# A minibinder against a Knr4/Smi1-like domain

Our target is a Knr4/Smi1-like domain-containing protein from Gammaproteobacteria: MENLLFTDYLPPVSDEEIAELESLIGSALPDEMISLYKKYNGGQPQPSFVHDEKSLYPINSFYSLAEIVDSYDDFDDDALPSDFKKHELLPFAYDPGSGMYSMSLRKSDFGKVYFYVLLEEAEIFGIWPSFKSFLDSIVDDPNP

Our starting binder has 64 residues: MTERERKKKVRKRIFARLFRDYFGLASPPSEEFLDRAVEILMKARHPGEGYDELDELWERIRSR

The two are predicted to dock like this:
């Protein structure tokens, strides 16, 4: 998707803010995430849907970097899919309800993006192999 | 505290920030709203279920 734009974003993040988040999580962020946040710090994407092979999911907003930091601490085992523990997912976007888009921080699948919904259990519905792949899958709703 | 009550409490914490932003509020939604909103979302069986009910709840509560 060549024309990904955002509205209502906050001022672009600095190198210092990126380094602070990387220090907090103990890992380097993907280059595509850094590049995005140096241009658009959170906000509402246009187009505003993301696809996998089977489904189309809405995106309401991306977190600002500060909100990512807050969300990193908010999600514990009671709000995570069963295979993930606290601090193993980095939430970065959400849908209009209880759906969360998060990047894995696990060594085995670092950078993989999961869409999960906070139903009675936190259930995974969508998976993308990288943050880049996730961004490349953002599309318009073909049936508005 | 039961397992369901713990899950609801965590979800209320997470959604207090999100619903403030979604509804354009100066402060977090009331505890009453969060309690009922999270119940609507936890009872859903699929993504997107409950969104209309959530909007209706918001309109009823903020109007009184």
């Amino acid at each position: 998707m060549e024309n990904l734009l955002f509205t209502d974003y906050l001022p672009p993040v600095s190198d210092e803010e990126i380094a602070e988040l990387e220090s907090l999580i103990g890992s380097a962020l993907p280059d595509e995430m850094i590049s995005l946040y140096k241009k658009y710090n959170g906000g509402q994407p246009q187009p505003s849907f993301v696809h996998d092979e089977k489904s189309l999911y809405p995106i309401n907003s991306f977190y600002s970097l500060a909100e990512i930091v807050d969300s990193y601490d908010d999600f514990d085992d009671d709000a995570l899919p069963s295979d993930f523990k606290k601090h193993e997912l980095l939430p970065f976007a959400y849908d209009p309800g209880s759906g969360m888009y998060s990047m894995s921080l696990r060594k085995s699948d670092f950078g993989k993006v999961y869409f999960y919904v906070l139903l009675e259990e936190a259930e995974i519905f969508g998976i993308w192999p990288s943050f880049k792949s996730f961004l490349d899958s953002i599309v318009d709703d073909p049936n508005p | 505290m039961t397992e369901r009550e713990r899950k609801k409490k965590v979800r209320k914490r997470i959604f207090a920030r999100l619903f403030r932003d979604y509804f354009g509020l100066a402060s977090p939604p009331s505890e009453e709203f969060l309690d009922r909103a999270v119940e609507i979302l936890m009872k859903a069986r699929h993504p997107g279920e409950g969104y209309d009910e959530l909007d209706e709840l918001w309109e009823r509560i903020r109007s009184r």

Let's look at the site. The target offers acidic residues, including D70, D74, D76, D78, E120 and E121, along with aromatic and hydrophobic ones such as Y63, F75, Y94 and L118, and a loop running from D95 to S98.

Every structure here is predicted, and every effect comes from comparing computed interfaces, with nothing measured. At each step we make one change to the binder and compare it with the reference, the best design so far.

## Around target residues D78 and L118 to E121

We begin with K7V, in the binder's first helix, which is predicted to be very detrimental to binding. K7 lies against target D78 and forms a salt bridge with E121. With valine, the complex cannot be modelled reliably. A short, uncharged side chain presumably has little to offer between these acids.

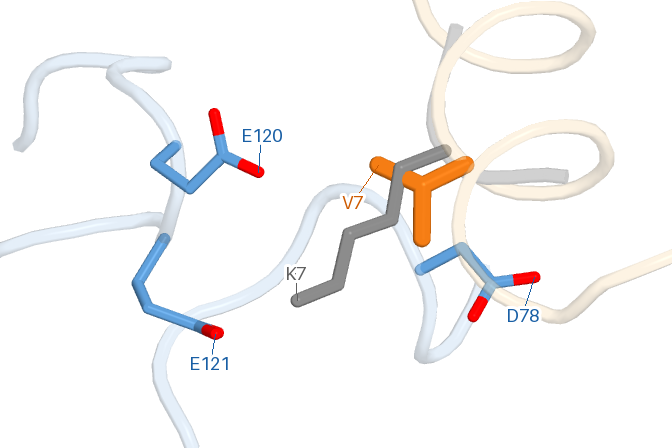
Binder change K7V, laid onto the reference pose near target D78, E120 and E121, with the old side chain gray, the new one orange and target residues blue. In every panel, a dashed line is a polar contact in that particular model; some don't hold up in repeat predictions, and the text doesn't count them.

Next is M42Q, in the second helix, and its predicted consequence for complex formation is a loss. M42 rests against target E120, and their backbones share a hydrogen bond. Glutamine could in principle keep that bond, yet the variant has no dependable placement, so methionine's hydrophobic side chain may matter too.

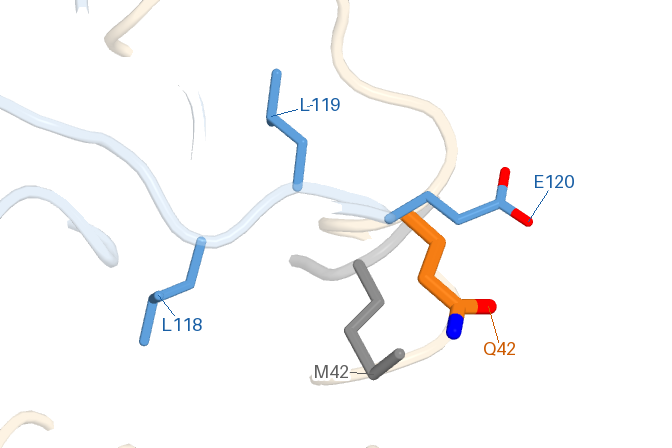
Binder change M42Q beside target L118, L119 and E120.

If we make F15T, in the first helix, we expect much weaker binding. The phenylalanine ring covers target S98 and L118, whereas the threonine variant's pose is uncertain. Threonine is probably too small and polar to replace the ring.

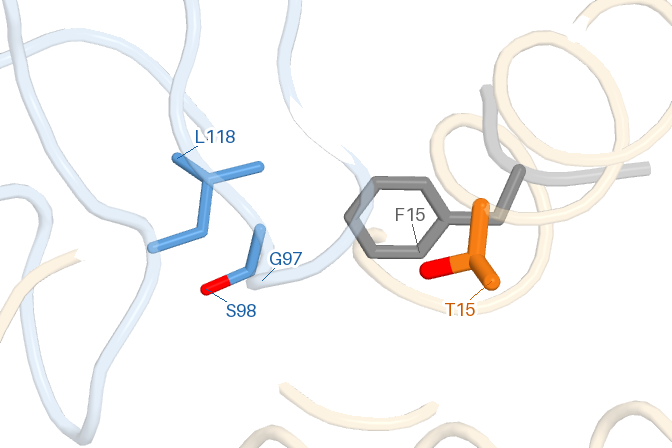
Binder change F15T with target G97, S98 and L118.

R45K, in a binder loop, is predicted to be neutral for binding. Both side chains only graze target L119, so there seems little to gain or lose. We keep arginine.

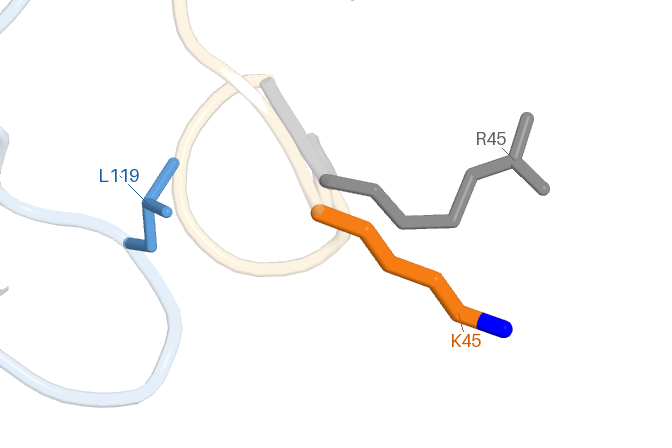
Binder change R45K near target L119.

For R6M, in the first helix, the computed consequence is a loss. R6 forms a salt bridge with target D78. Methionine offers length without the charge that pairing needs, which may be why the variant cannot be placed with confidence.

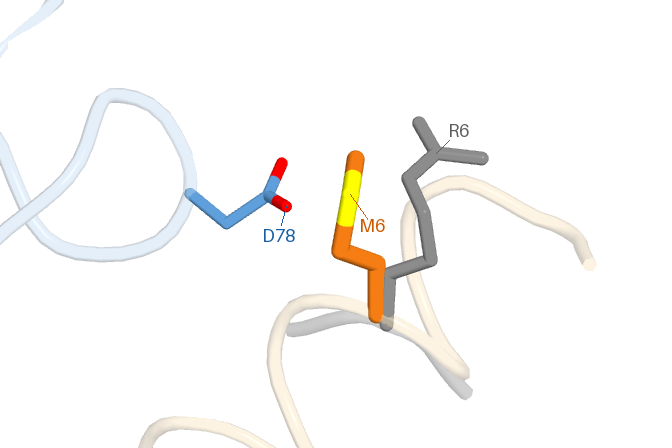
Binder change R6M, laid onto the reference pose beside target D78.

## Along the binder's first helix

If we make Y22R, the binder is predicted to bind more strongly. Tyrosine sits against target N60, while arginine reaches P96, packing against it and hydrogen bonding to its backbone. Elsewhere, binder Y51 gains a hydrogen bond to the backbone of target S98, and binder V10 leaves target D76. A long hydrogen bond donor seems to suit this loop. We carry Y22R forward in the new reference.

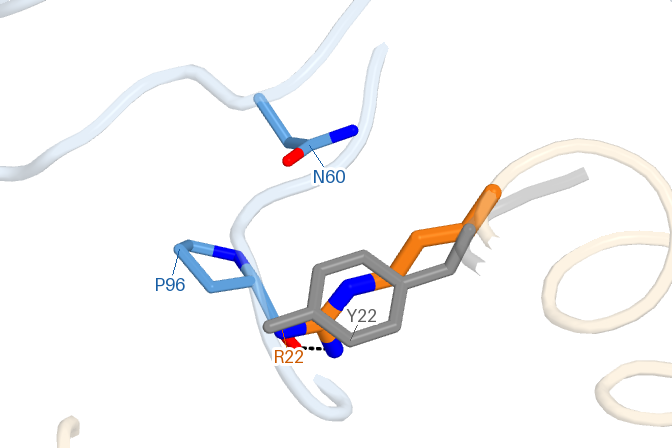
Binder change Y22R with target N60 and P96.

R6K is expected to be detrimental to binding. Lysine keeps the charge but only brushes target D78, and the salt bridge goes. Binder K7 also stops packing against D78, although binder V10 regains target D76 and binder E3 moves clear of the like-charged target E121. Taken with methionine, this suggests position 6 needs arginine's reach and shape as well as its charge.

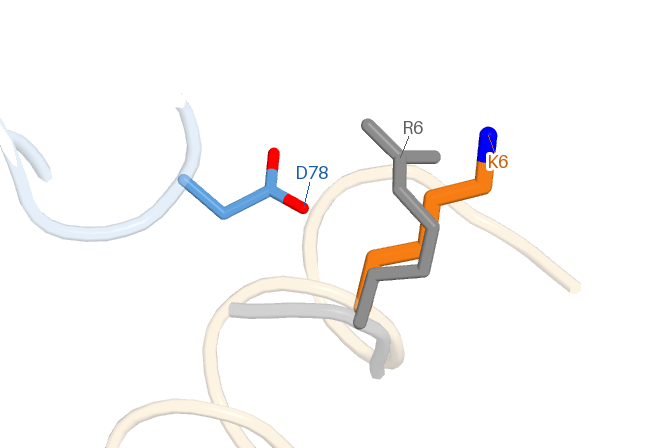
Binder change R6K beside target D78.

With F15W, the predicted consequence is a large loss. Phenylalanine's fit against target S98 and L118 gives way to a complex with no trustworthy pose. Since both smaller threonine and larger tryptophan fare badly, we can infer a narrow preference for size and shape.

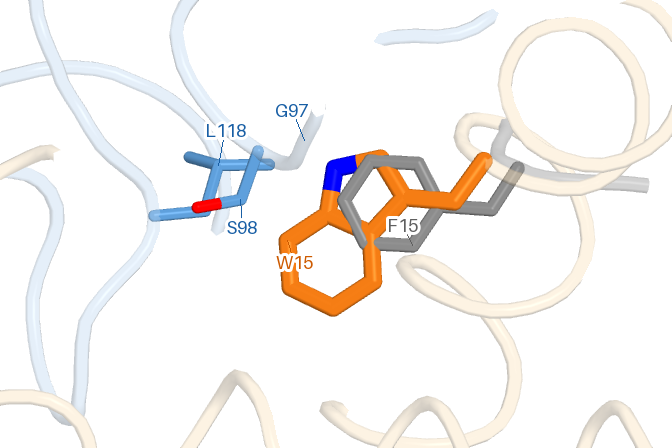
Binder change F15W with target G97, S98 and L118.

Make L18F, and the modelled binding is weaker. In the reference, leucine touches target Y94; phenylalanine adds G97, S98 and M100, and new contacts appear elsewhere too. But binder R17 loses its salt bridge to target D74, and binder R22 its packing against target P96. The ring may be making room for itself at its neighbours' expense.

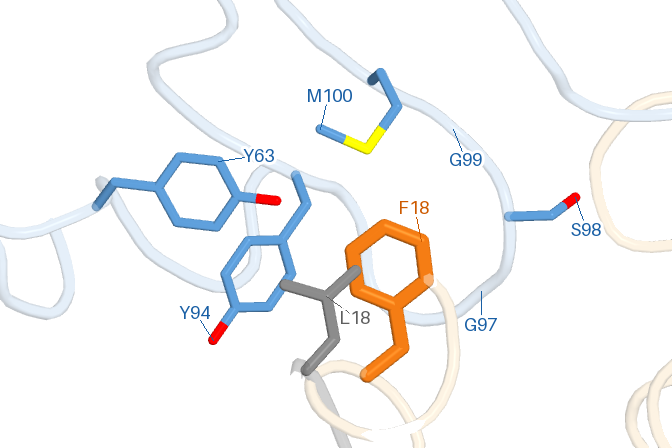
Binder change L18F among target Y63, Y94 and G97 to M100.

R17K is predicted to be beneficial for binding. Arginine lies against target D70 and pairs with D74. Lysine packs against both acids, forms salt bridges with both, and hydrogen bonds to the backbone of D70. Binder R11 also gains a hydrogen bond to the backbone of target E120. So the swap that costs us at position 6 helps here, perhaps because lysine's compact charged tip fits between the acids. R17K joins the reference.

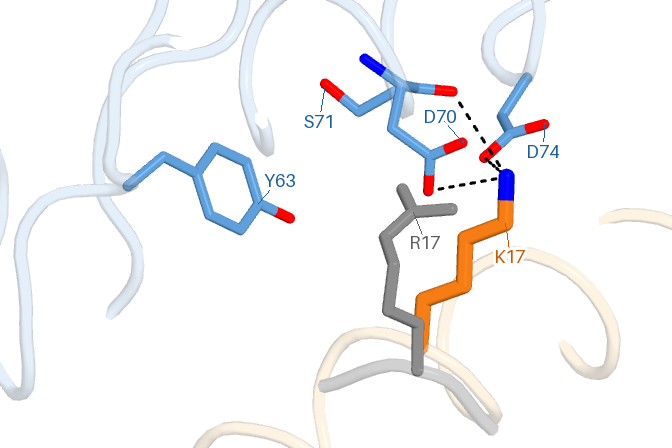
Binder change R17K with target Y63, D70, S71 and D74.

For K7Y, the computed effect on complex formation is a large loss. Tyrosine has the bulk to imitate lysine's packing against target D78, but cannot form the salt bridge to E121, and no reliable pose emerges. Together with valine, this points to a need for positive charge.

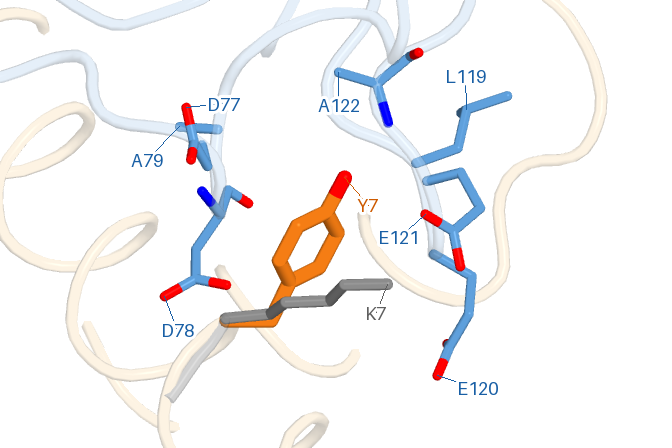
Binder change K7Y, laid onto the reference pose among target D77 to A79 and L119 to A122.

## The third helix and the target's D95 loop

If we make Y51F, we expect far weaker binding. Tyrosine hydrogen bonds to target D95 and lies across D95, P96 and G97. Without the hydroxyl, the ring keeps only G97. Contacts shift elsewhere in both directions, with binder K17 losing its salt bridge to target D70. The hydroxyl apparently holds the whole ring against the loop.

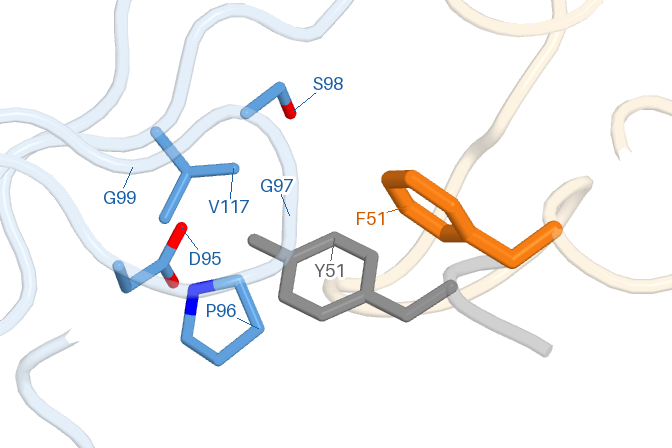
Binder change Y51F with target D95 to G99 and V117.

L54R is predicted to be strongly detrimental. Leucine only skims target P96 and G97. Arginine presses against G97, but binder Y51 loses its packing with target D95, and binder R11 and R22 lose contacts too. A long, charged side chain here may disturb how the binder sits.

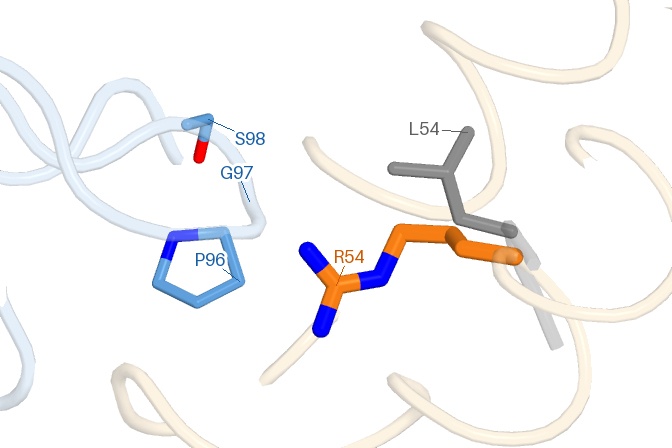
Binder change L54R beside target P96, G97 and S98.

## The middle of the first helix

Now take R11F, whose predicted consequence is a large loss. Arginine rests on target L118 and hydrogen bonds to the backbones of D78, L119 and E120, linking two target loops. Phenylalanine touches A79, L118 and L119 but cannot donate those bonds, and binder K7 loses its salt bridge to target E121. Hydrophobic contact seems a poor substitute for this polar network.

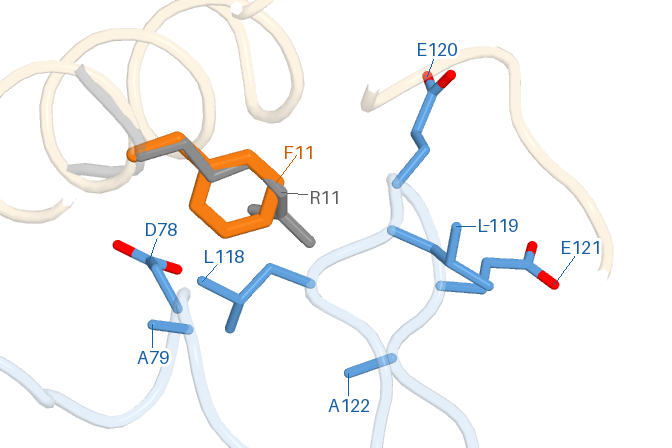
Binder change R11F among target D78, A79 and L118 to A122.

If we make L18N, the binder is predicted to bind much more strongly. Asparagine keeps leucine's contact with target Y94 and adds packing and a hydrogen bond with Y63. Binder F19 now settles against target G97, although binder R13 loses a salt bridge to target D76 and binder K17 its packing with target D70. Recalling phenylalanine, we can infer that this spot prefers a compact polar partner for the tyrosine hydroxyl. L18N enters the reference.

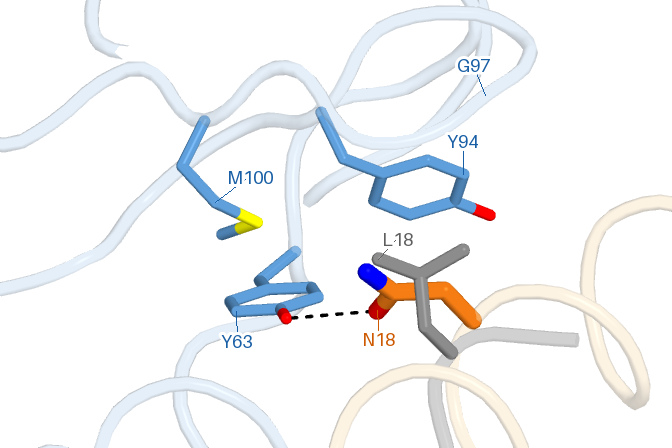
Binder change L18N with target Y63, Y94, G97 and M100.

F19R is expected to be very detrimental to binding. Phenylalanine rests on target G97, and with arginine the binder's placement becomes uncertain. Glycine leaves backbone exposed for a ring to lie on, which may be part of the reason, though that contact alone hardly explains so large a loss.

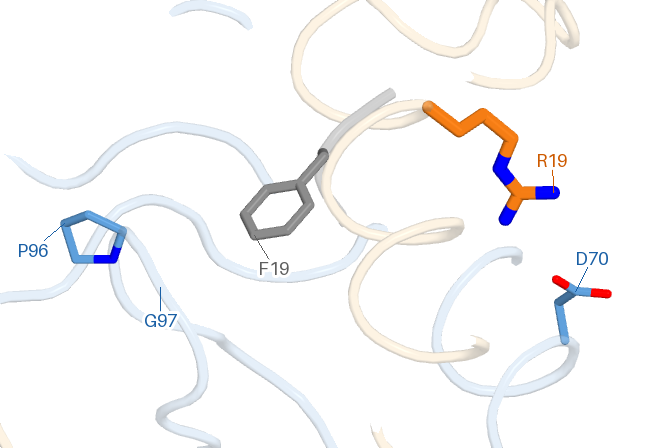
Binder change F19R, laid onto the reference pose near target D70, P96 and G97.

## The whole interface

The best design carries R17K, L18N and Y22R. Its interface is modelled with confidence, and its predicted binding is far better than the start's.

Here is its sequence: MTERERKKKVRKRIFAKNFRDRFGLASPPSEEFLDRAVEILMKARHPGEGYDELDELWERIRSR

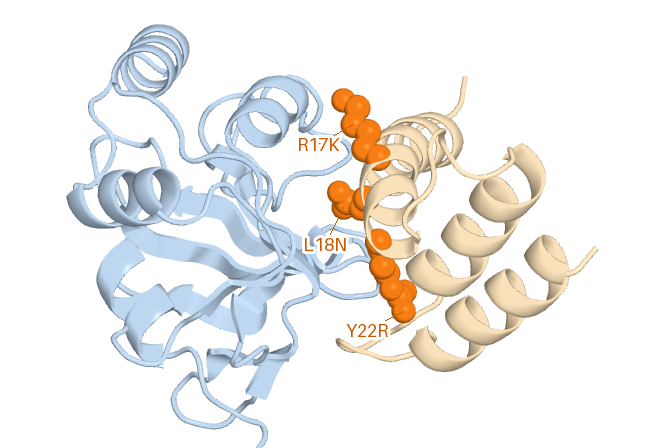
The final complex, with the target pale blue, the binder pale orange and the side chains from R17K, L18N and Y22R as orange spheres.

So what does this target want? The predictions favor positive side chains matched to each acid: binder R6 for target D78, K7 for E121, and K17 for D70 and D74. They favor arginine at binder positions 11 and 22 to hydrogen bond with the target's loop backbones, asparagine at 18 for target Y63, and tyrosine at 51 for target D95.

For packing, they favor phenylalanine at binder positions 15 and 19, against target L118, S98 and G97, and methionine at 42 beside target E120. They disfavor removing the charge at binder positions 6, 7 or 11, resizing the ring at 15, adding bulk at 18, dropping the hydroxyl at 51, and putting arginine at 19 or 54.